# A nanobody and its variants against CEMIP

The starting design is a 118-residue nanobody set against a domain of human CEMIP (UniProt Q8WUJ3).

Target: NDFAYIEVDGKKYPSSEDGIQVVVIDGNQGRVVSHTSFRNSILQGIPWQLFNYVATIPDNSIVLMASKGRYVSRGPWTRVLEKLGADRGLKLKEQMAFVGFKGSFRPIWVTLDTEDHKAKIFQVVPIPVVKKKKL

Starting binder: QVQLVESGGGLVQPGGSLRLSCAASGFTFSDHDMIWVRQAPGKGPEWIAYIYDSGDTMRDDSTKGRFTISRDNAKNTLYLQMTSLKPEDTALYYCARSNSKKTAHVVRGPGTQVTVSS

Structure prediction before any mutation:
């Protein structure tokens, strides 16, 4: 539970603070473009820093999130998960892992795992990320 | 210009009720989630209740069901119904527009004071 990291193509992005860790990947080229952490004090209130951060993520971005330690599992910040493709109304448990997407559609690989002890996702995302052709 | 103006605060005795209003202008109210927040002197802001554009709600358990958020999209107005008020509810209460799909900016009003005292 205290060993939280995000790994992309073999490179690990560890977190040293309890809270939520975020990695953003460009969906056109598959390169990591940012790695940011949001500690619990930011998540407890109105999470201005997190909301502004997510709003500035470019469209067609893959957004990875993982909990570290004891994190704030409730509150307005969780709306961000829904904006990145998570189902509304899910209750987060003591650990979470998330693969989301910033864009006008919801890819099938968007996934949230939340558990009391350990949350883990392994995912292969096709690059470039494209919307399915209409039928 | 985006504006949020709260009203309905005041002095109330413990156990009393108040209904706060937040009048919105300058944006498409029905497209945005909305939030009530309070801030007591010397303390950080504390979210109270969150309402989705759909009308679904999320509440902080600290109020133990005493506060109910609602919205009237036809009147561009957000409400907070408060009951069974306690001295620890004394704070400045303000509404805020949460982010929509396209906007990065959270906007808040100046607030309305609620004081619960004998």
């Amino acid at each position: 539970n205290d060993f939280a990291y995000i790994e992309v193509d073999g490179k690990k992005y560890p977190s040293s603070e309890d809270g939520i860790q975020v990695v953003v990947i460009d969906g056109n080229q598959g390169r990591v473009v940012s790695h940011t952490s949001f500690r619990n004090s930011i998540l407890q209130g109105i999470p201005w820093q997190l909301f502004n951060y997510v709003a500035t993520i470019p469209d067609n971005s893959i957004v990875l999130m993982a909990s570290k330690g004891r994190y704030v599992s409730r509150g307005p910040w969780t709306r961000v998960l829904e904006k990145l493709g998570a189902d509304r109304g899910l209750k987060l448990k003591e650990q979470m892992a998330f693969v989301g997407f910033k864009g006008s559609f919801r890819p099938i690989w968007v996934t949230l795992d939340t558990e009391d002890h350990k949350a883990k996702i392994f995912q292969v995302v096709p690059i470039p990320v494209v919307k399915k052709k209409k039928l | 210009q985006v504006q949020l103006v709260e009203s309905g605060g005041g002095l109330v005795q413990p156990g009393g009720s108040l209904r706060l209003s937040c009048a919105a202008s300058g944006f498409t109210f029905s497209d945005h989630d909305m939030i009530w927040v309070r801030q007591a002197p010397g303390k950080g802001p504390e979210w109270i209740a969150y309402i989705y554009d759909s009308g679904d709600t999320m509440r902080d358990d600290s109020t133990k069901g005493r506060f109910t958020i609602s919205r009237d999209n036809a009147k561009n107005t957000l409400y907070l119904q408060m009951t069974s008020l306690k001295p620890e509810d004394t704070a400045l209460y303000y509404c805020a527009r949460s982010n929509s799909k396209k906007t990065a900016h959270v906007v808040r009003g100046p607030g309305t004071q609620v004081t619960v005292s004998s």

Numbering runs sequentially along each chain, without an antibody scheme. Every structure and outcome here is computed; nothing is measured.

The binder's Asp33, Asp56 and Asp61 form salt bridges with target Arg79, Arg88 and Arg74, respectively. Binder Ile35, Trp47 and Tyr50 gather around target Pro76, while CDR3 reaches target Trp48, Phe51 and Lys83. Each variant is compared with the parent sequence, the best design so far.

## CDR3 and CDR2

Q: Would mutating serine 100 to glutamine and valine 106 to tryptophan give a better binder?

A: No, the prediction is an equivalent binder, so neither is kept. Gln100 adds contacts with target Arg79 and Lys83, and Trp106 spreads beyond target Trp48 to Ile46, Pro47 and Phe51. Losing binder Asp56's salt bridge may offset these gains.

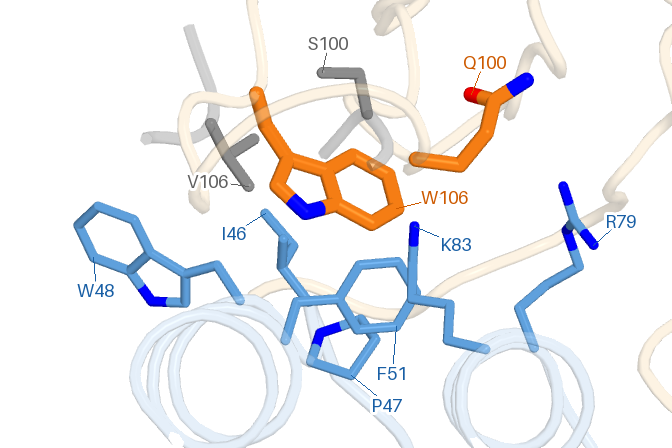
Serine 100 to glutamine and valine 106 to tryptophan near target Trp48 and Arg79, with old side chains gray, new ones orange and target residues blue. Only one of the repeated predictions is pictured each time, with dashes for its possible hydrogen bonds; the text follows the consensus of the predictions, so the two can differ.

Q: Does aspartate 56 to tryptophan diminish binding?

A: Yes, predicted binding is diminished, and aspartate stays. The variant cannot be placed reliably. A bulky, neutral ring cannot replace the salt bridge to target Arg88, which plausibly explains the loss.

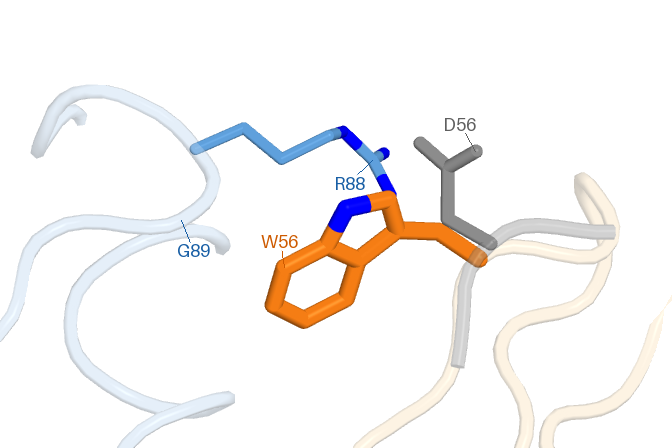
Aspartate 56 to tryptophan, with target Arg88 and Gly89.

Q: Does the asparagine 99 to histidine variant gain or lose affinity against the parent sequence?

A: Neither; computed affinity is conserved, and asparagine stays. Hydrogen bonds with target Phe51 and Lys83 give way to packing against the same residues, apparently an even trade.

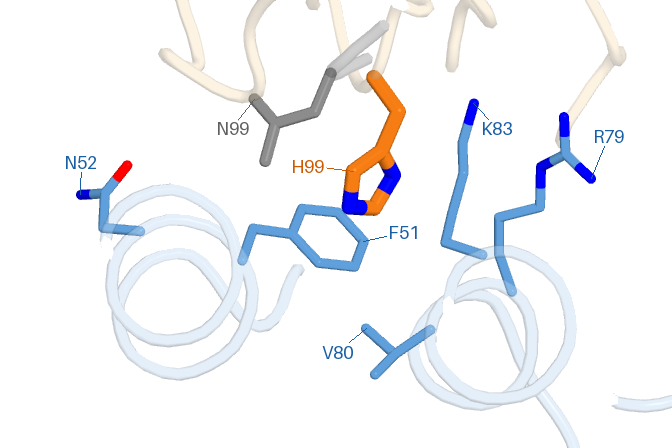
Asparagine 99 to histidine, with target Phe51 and Lys83.

Q: What is the call on serine 98 to glycine with lysine 101 to glutamate: keep, cut or indifferent?

A: Keep; modelled binding improves, and both enter the parent sequence. Position 98 only grazes target Phe51 either way, and position 101 goes from brushing target Lys83 to brushing Ala55, so contacts explain little. Glycine may ease the loop's turn, or glutamate may suit the nearby positive charge; their effects are not separated.

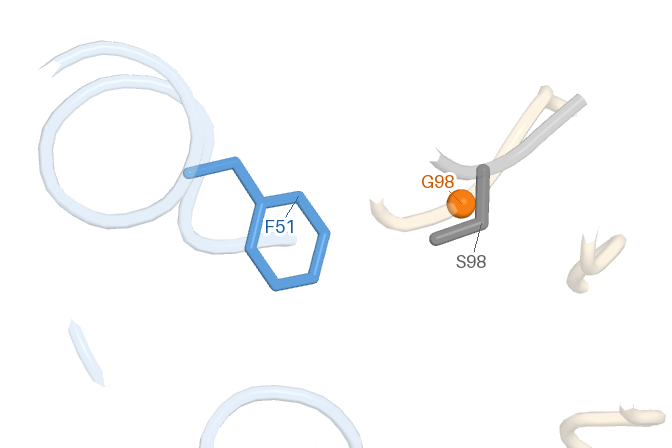
Serine 98 to glycine, with target Phe51.

Q: With methionine 58 to isoleucine and glycine 98 to serine, is binding tighter or looser?

A: Far looser, by prediction, and both are dropped. Met58 lies against target Gly75 and Pro76, but the variant has no dependable placement. Branched isoleucine may fit poorly, restored serine may hinder CDR3, or both.

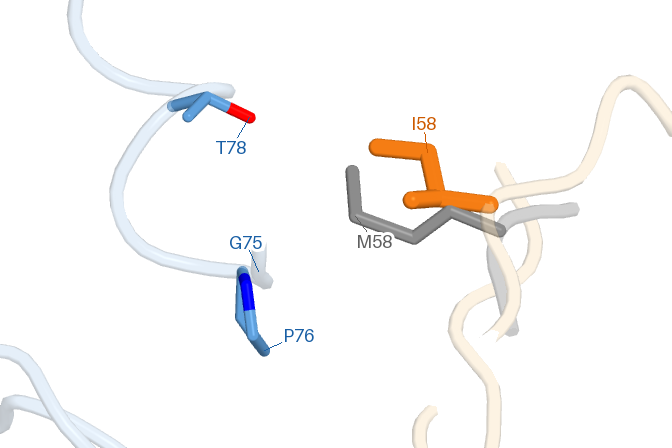
Methionine 58 to isoleucine, with target Gly75 and Pro76.

Q: Does tyrosine 52 to tryptophan, with glycine 98 to serine, gain or lose affinity?

A: It loses a great deal of predicted affinity and is discarded. Tyr52 contacts target Arg79 and Arg88 and hydrogen-bonds to Glu82; tryptophan's contacts are uncertain. This variant shares Ser98 with the previous one, so neither loss can be pinned on CDR2 alone.

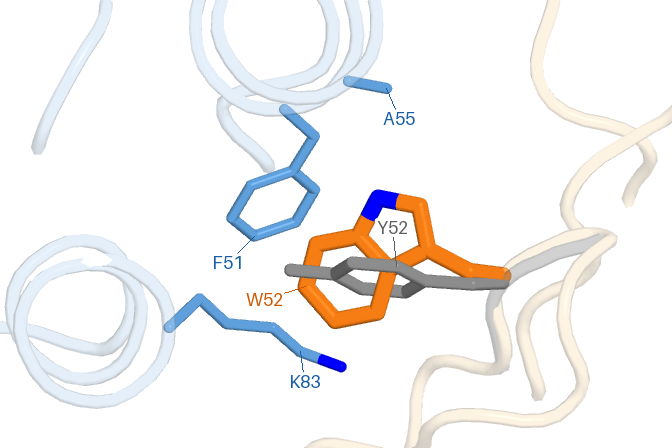
Tyrosine 52 to tryptophan, with the old binder overlaid on the new pose beside target Phe51, Ala55 and Lys83.

## CDR3 along the target's helices

Q: Would asparagine 99 to tryptophan give a better binder?

A: Yes, a better binder is predicted, and Trp99 is carried forward. In the parent sequence, asparagine rests against only target Phe51. Tryptophan also reaches Val54, Ala55, Arg79, Val80 and Lys83, probably burying nonpolar surface between the target's helices.

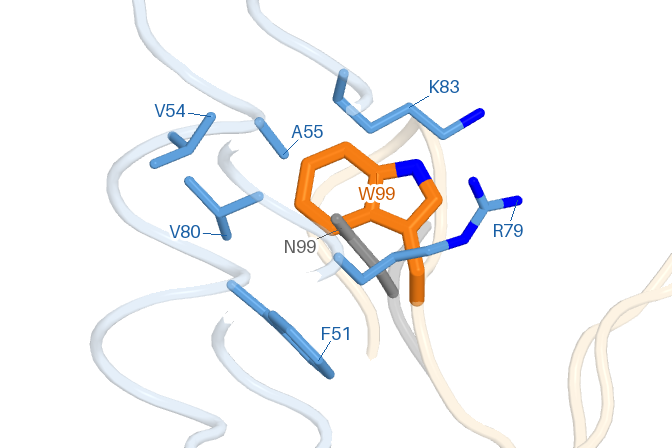
Asparagine 99 to tryptophan, with target Phe51, Val54 and Val80.

Q: Is binding diminished by valine 106 to serine?

A: No, modelled binding is undiminished, though without a gain valine stays. Both side chains touch target Trp48, suggesting that this contact does not require a hydrophobic residue.

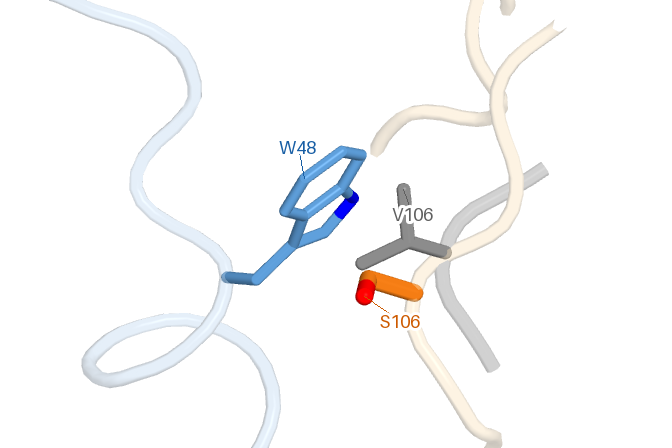
Valine 106 to serine, with target Trp48.

Q: Does tryptophan 99 to valine raise or lower affinity relative to the parent sequence?

A: Neither; predicted affinity holds, and tryptophan remains. Valine retains target Phe51, Arg79 and Lys83 while giving up Val54, Ala55 and Val80. A smaller nonpolar side chain seems sufficient.

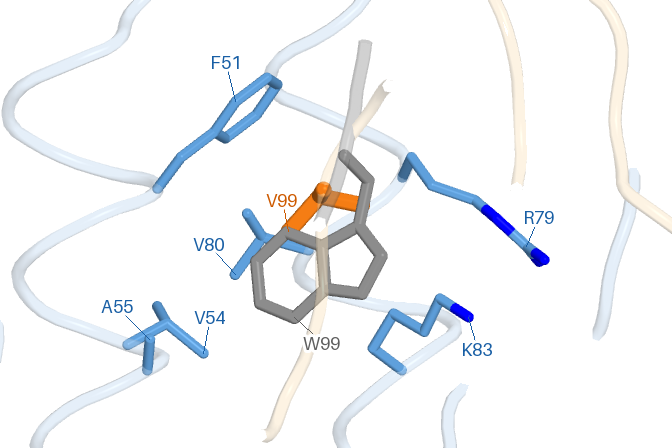
Tryptophan 99 to valine, with target Phe51, Arg79 and Lys83.

Q: Keep, cut or indifferent on valine 106 to aspartate?

A: Indifferent; computed binding is flat, and the parent sequence stands. Aspartate still meets target Trp48 and adds a hydrogen bond to Asn52. Binder Asp61 meanwhile loses its salt bridge to target Arg74, perhaps cancelling any benefit.

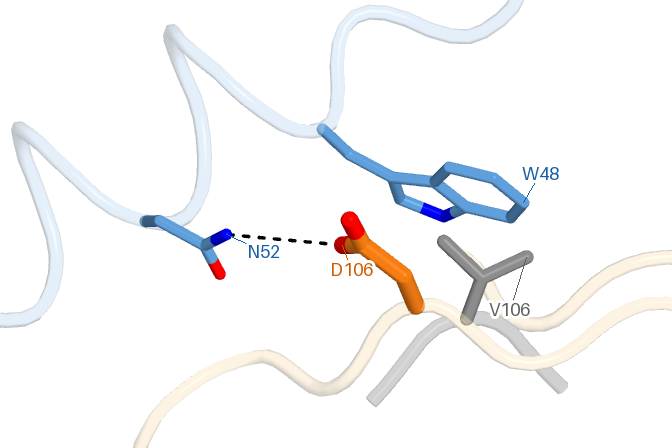
Valine 106 to aspartate, with target Trp48 and Asn52.

Q: Does the valine 106 to glutamate variant bind more tightly or more loosely?

A: More tightly, as modelled, so Glu106 joins the parent sequence. Like valine, it leans on target Trp48, which now also contacts binder Ala96 and the Arg97 backbone. Those additions appear with serine too, without benefit, so the contacts leave this gain unexplained.

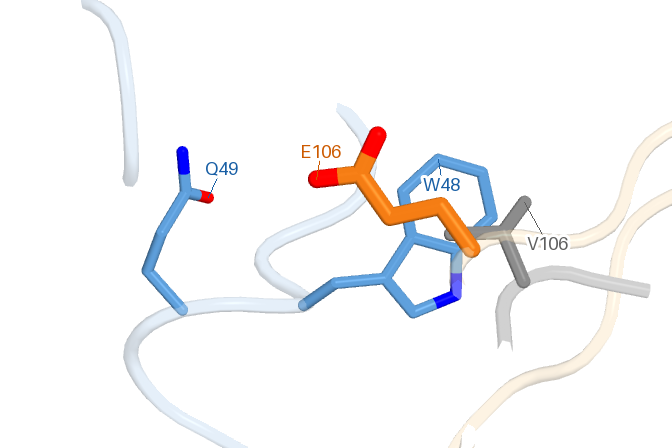
Valine 106 to glutamate, with target Trp48 and Gln49.

## Around target Arg79 and Trp48

Q: Is affinity gained or lost with aspartate 33 to glutamine and aspartate 53 to proline?

A: Predicted affinity falls sharply, and neither is kept. Asp33 pairs with target Arg79, which Asp53 only skims, and the variant's placement is unreliable. Removing the salt bridge may be responsible, but proline could also distort CDR2.

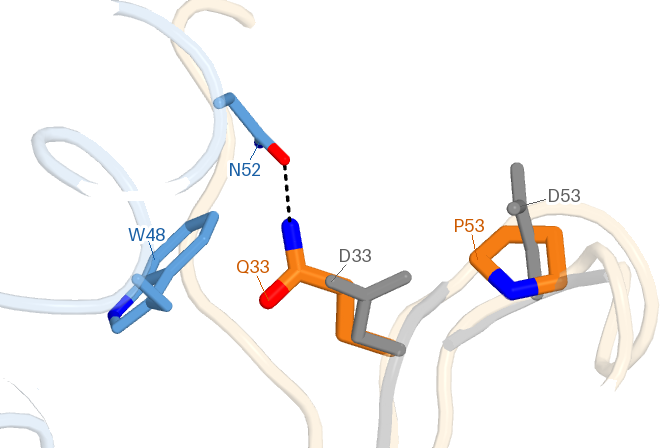
Aspartate 33 to glutamine and aspartate 53 to proline, with the old binder overlaid on the new pose beside target Trp48 and Asn52.

Q: Would tryptophan 99 to glutamate make a better binder?

A: No, a worse one is expected, so tryptophan stays. Glutamate holds on to only target Phe51 and Arg79. Since valine is tolerated, the cost probably comes from placing charge in a largely nonpolar site.

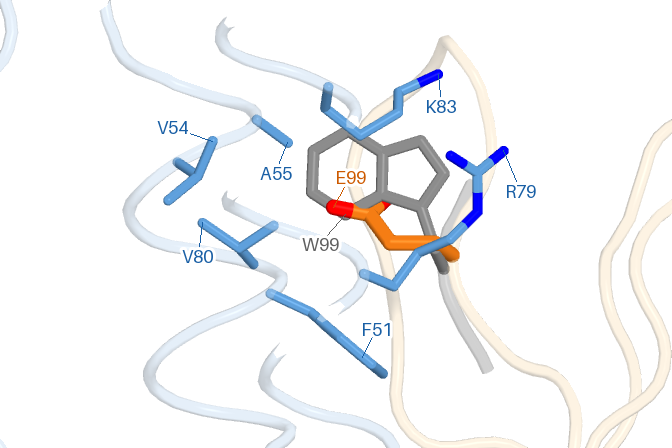
Tryptophan 99 to glutamate, with target Phe51, Arg79 and Val80.

Q: Is binding diminished by glutamate 106 to serine together with valine 107 to tyrosine?

A: Yes, computed binding drops, and both are rejected. Position 106 stays against target Trp48, which position 107 hardly reaches with either side chain. Serine's earlier tie with valine points to the loss of glutamate, though tyrosine may contribute.

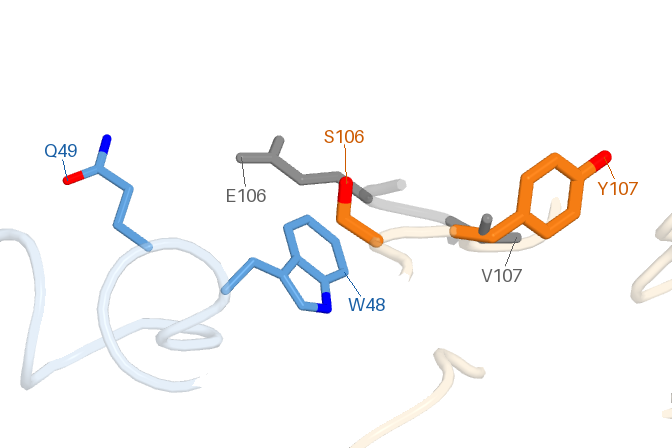
Glutamate 106 to serine and valine 107 to tyrosine, with target Trp48 and Gln49.

## The whole interface

The best design carries serine 98 to glycine, asparagine 99 to tryptophan, lysine 101 to glutamate and valine 106 to glutamate. It is predicted to bind far better than the start, with moderate confidence in its interface.

Final binder: QVQLVESGGGLVQPGGSLRLSCAASGFTFSDHDMIWVRQAPGKGPEWIAYIYDSGDTMRDDSTKGRFTISRDNAKNTLYLQMTSLKPEDTALYYCARGWSEKTAHEVRGPGTQVTVSS

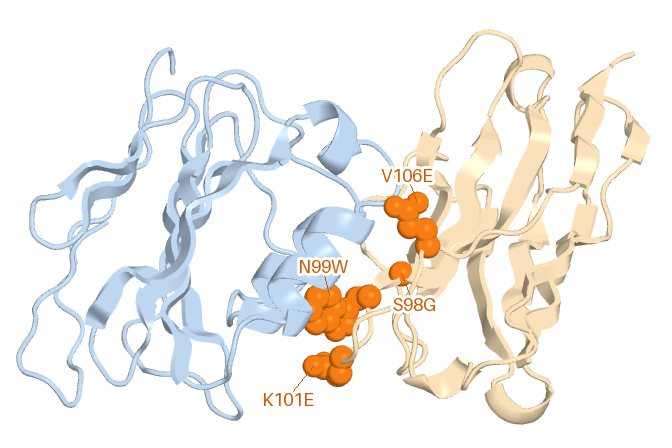
The final complex, with the target pale blue, the binder pale orange and mutated side chains as orange spheres.

The predictions favor acidic binder residues facing the target's basic ones: in the final model, Asp33 pairs with target Arg79, Asp56 with Arg88, and Glu101 with Lys83. Binder Ile35, Trp47, Tyr50 and Met58 supply hydrophobic cover for target Pro76, while binder Tyr52 hydrogen-bonds to target Glu82.

In CDR3, they favor Gly98 together with Glu101, nonpolar tryptophan or valine at 99 against target Phe51, and glutamate at 106 beside target Trp48. They argue against glutamate at 99, tryptophan at 56, Gln33 with Pro53, Ser106 with Tyr107, and Ser98 with either Trp52 or Ile58. Extra contacts alone do not ensure better predicted binding.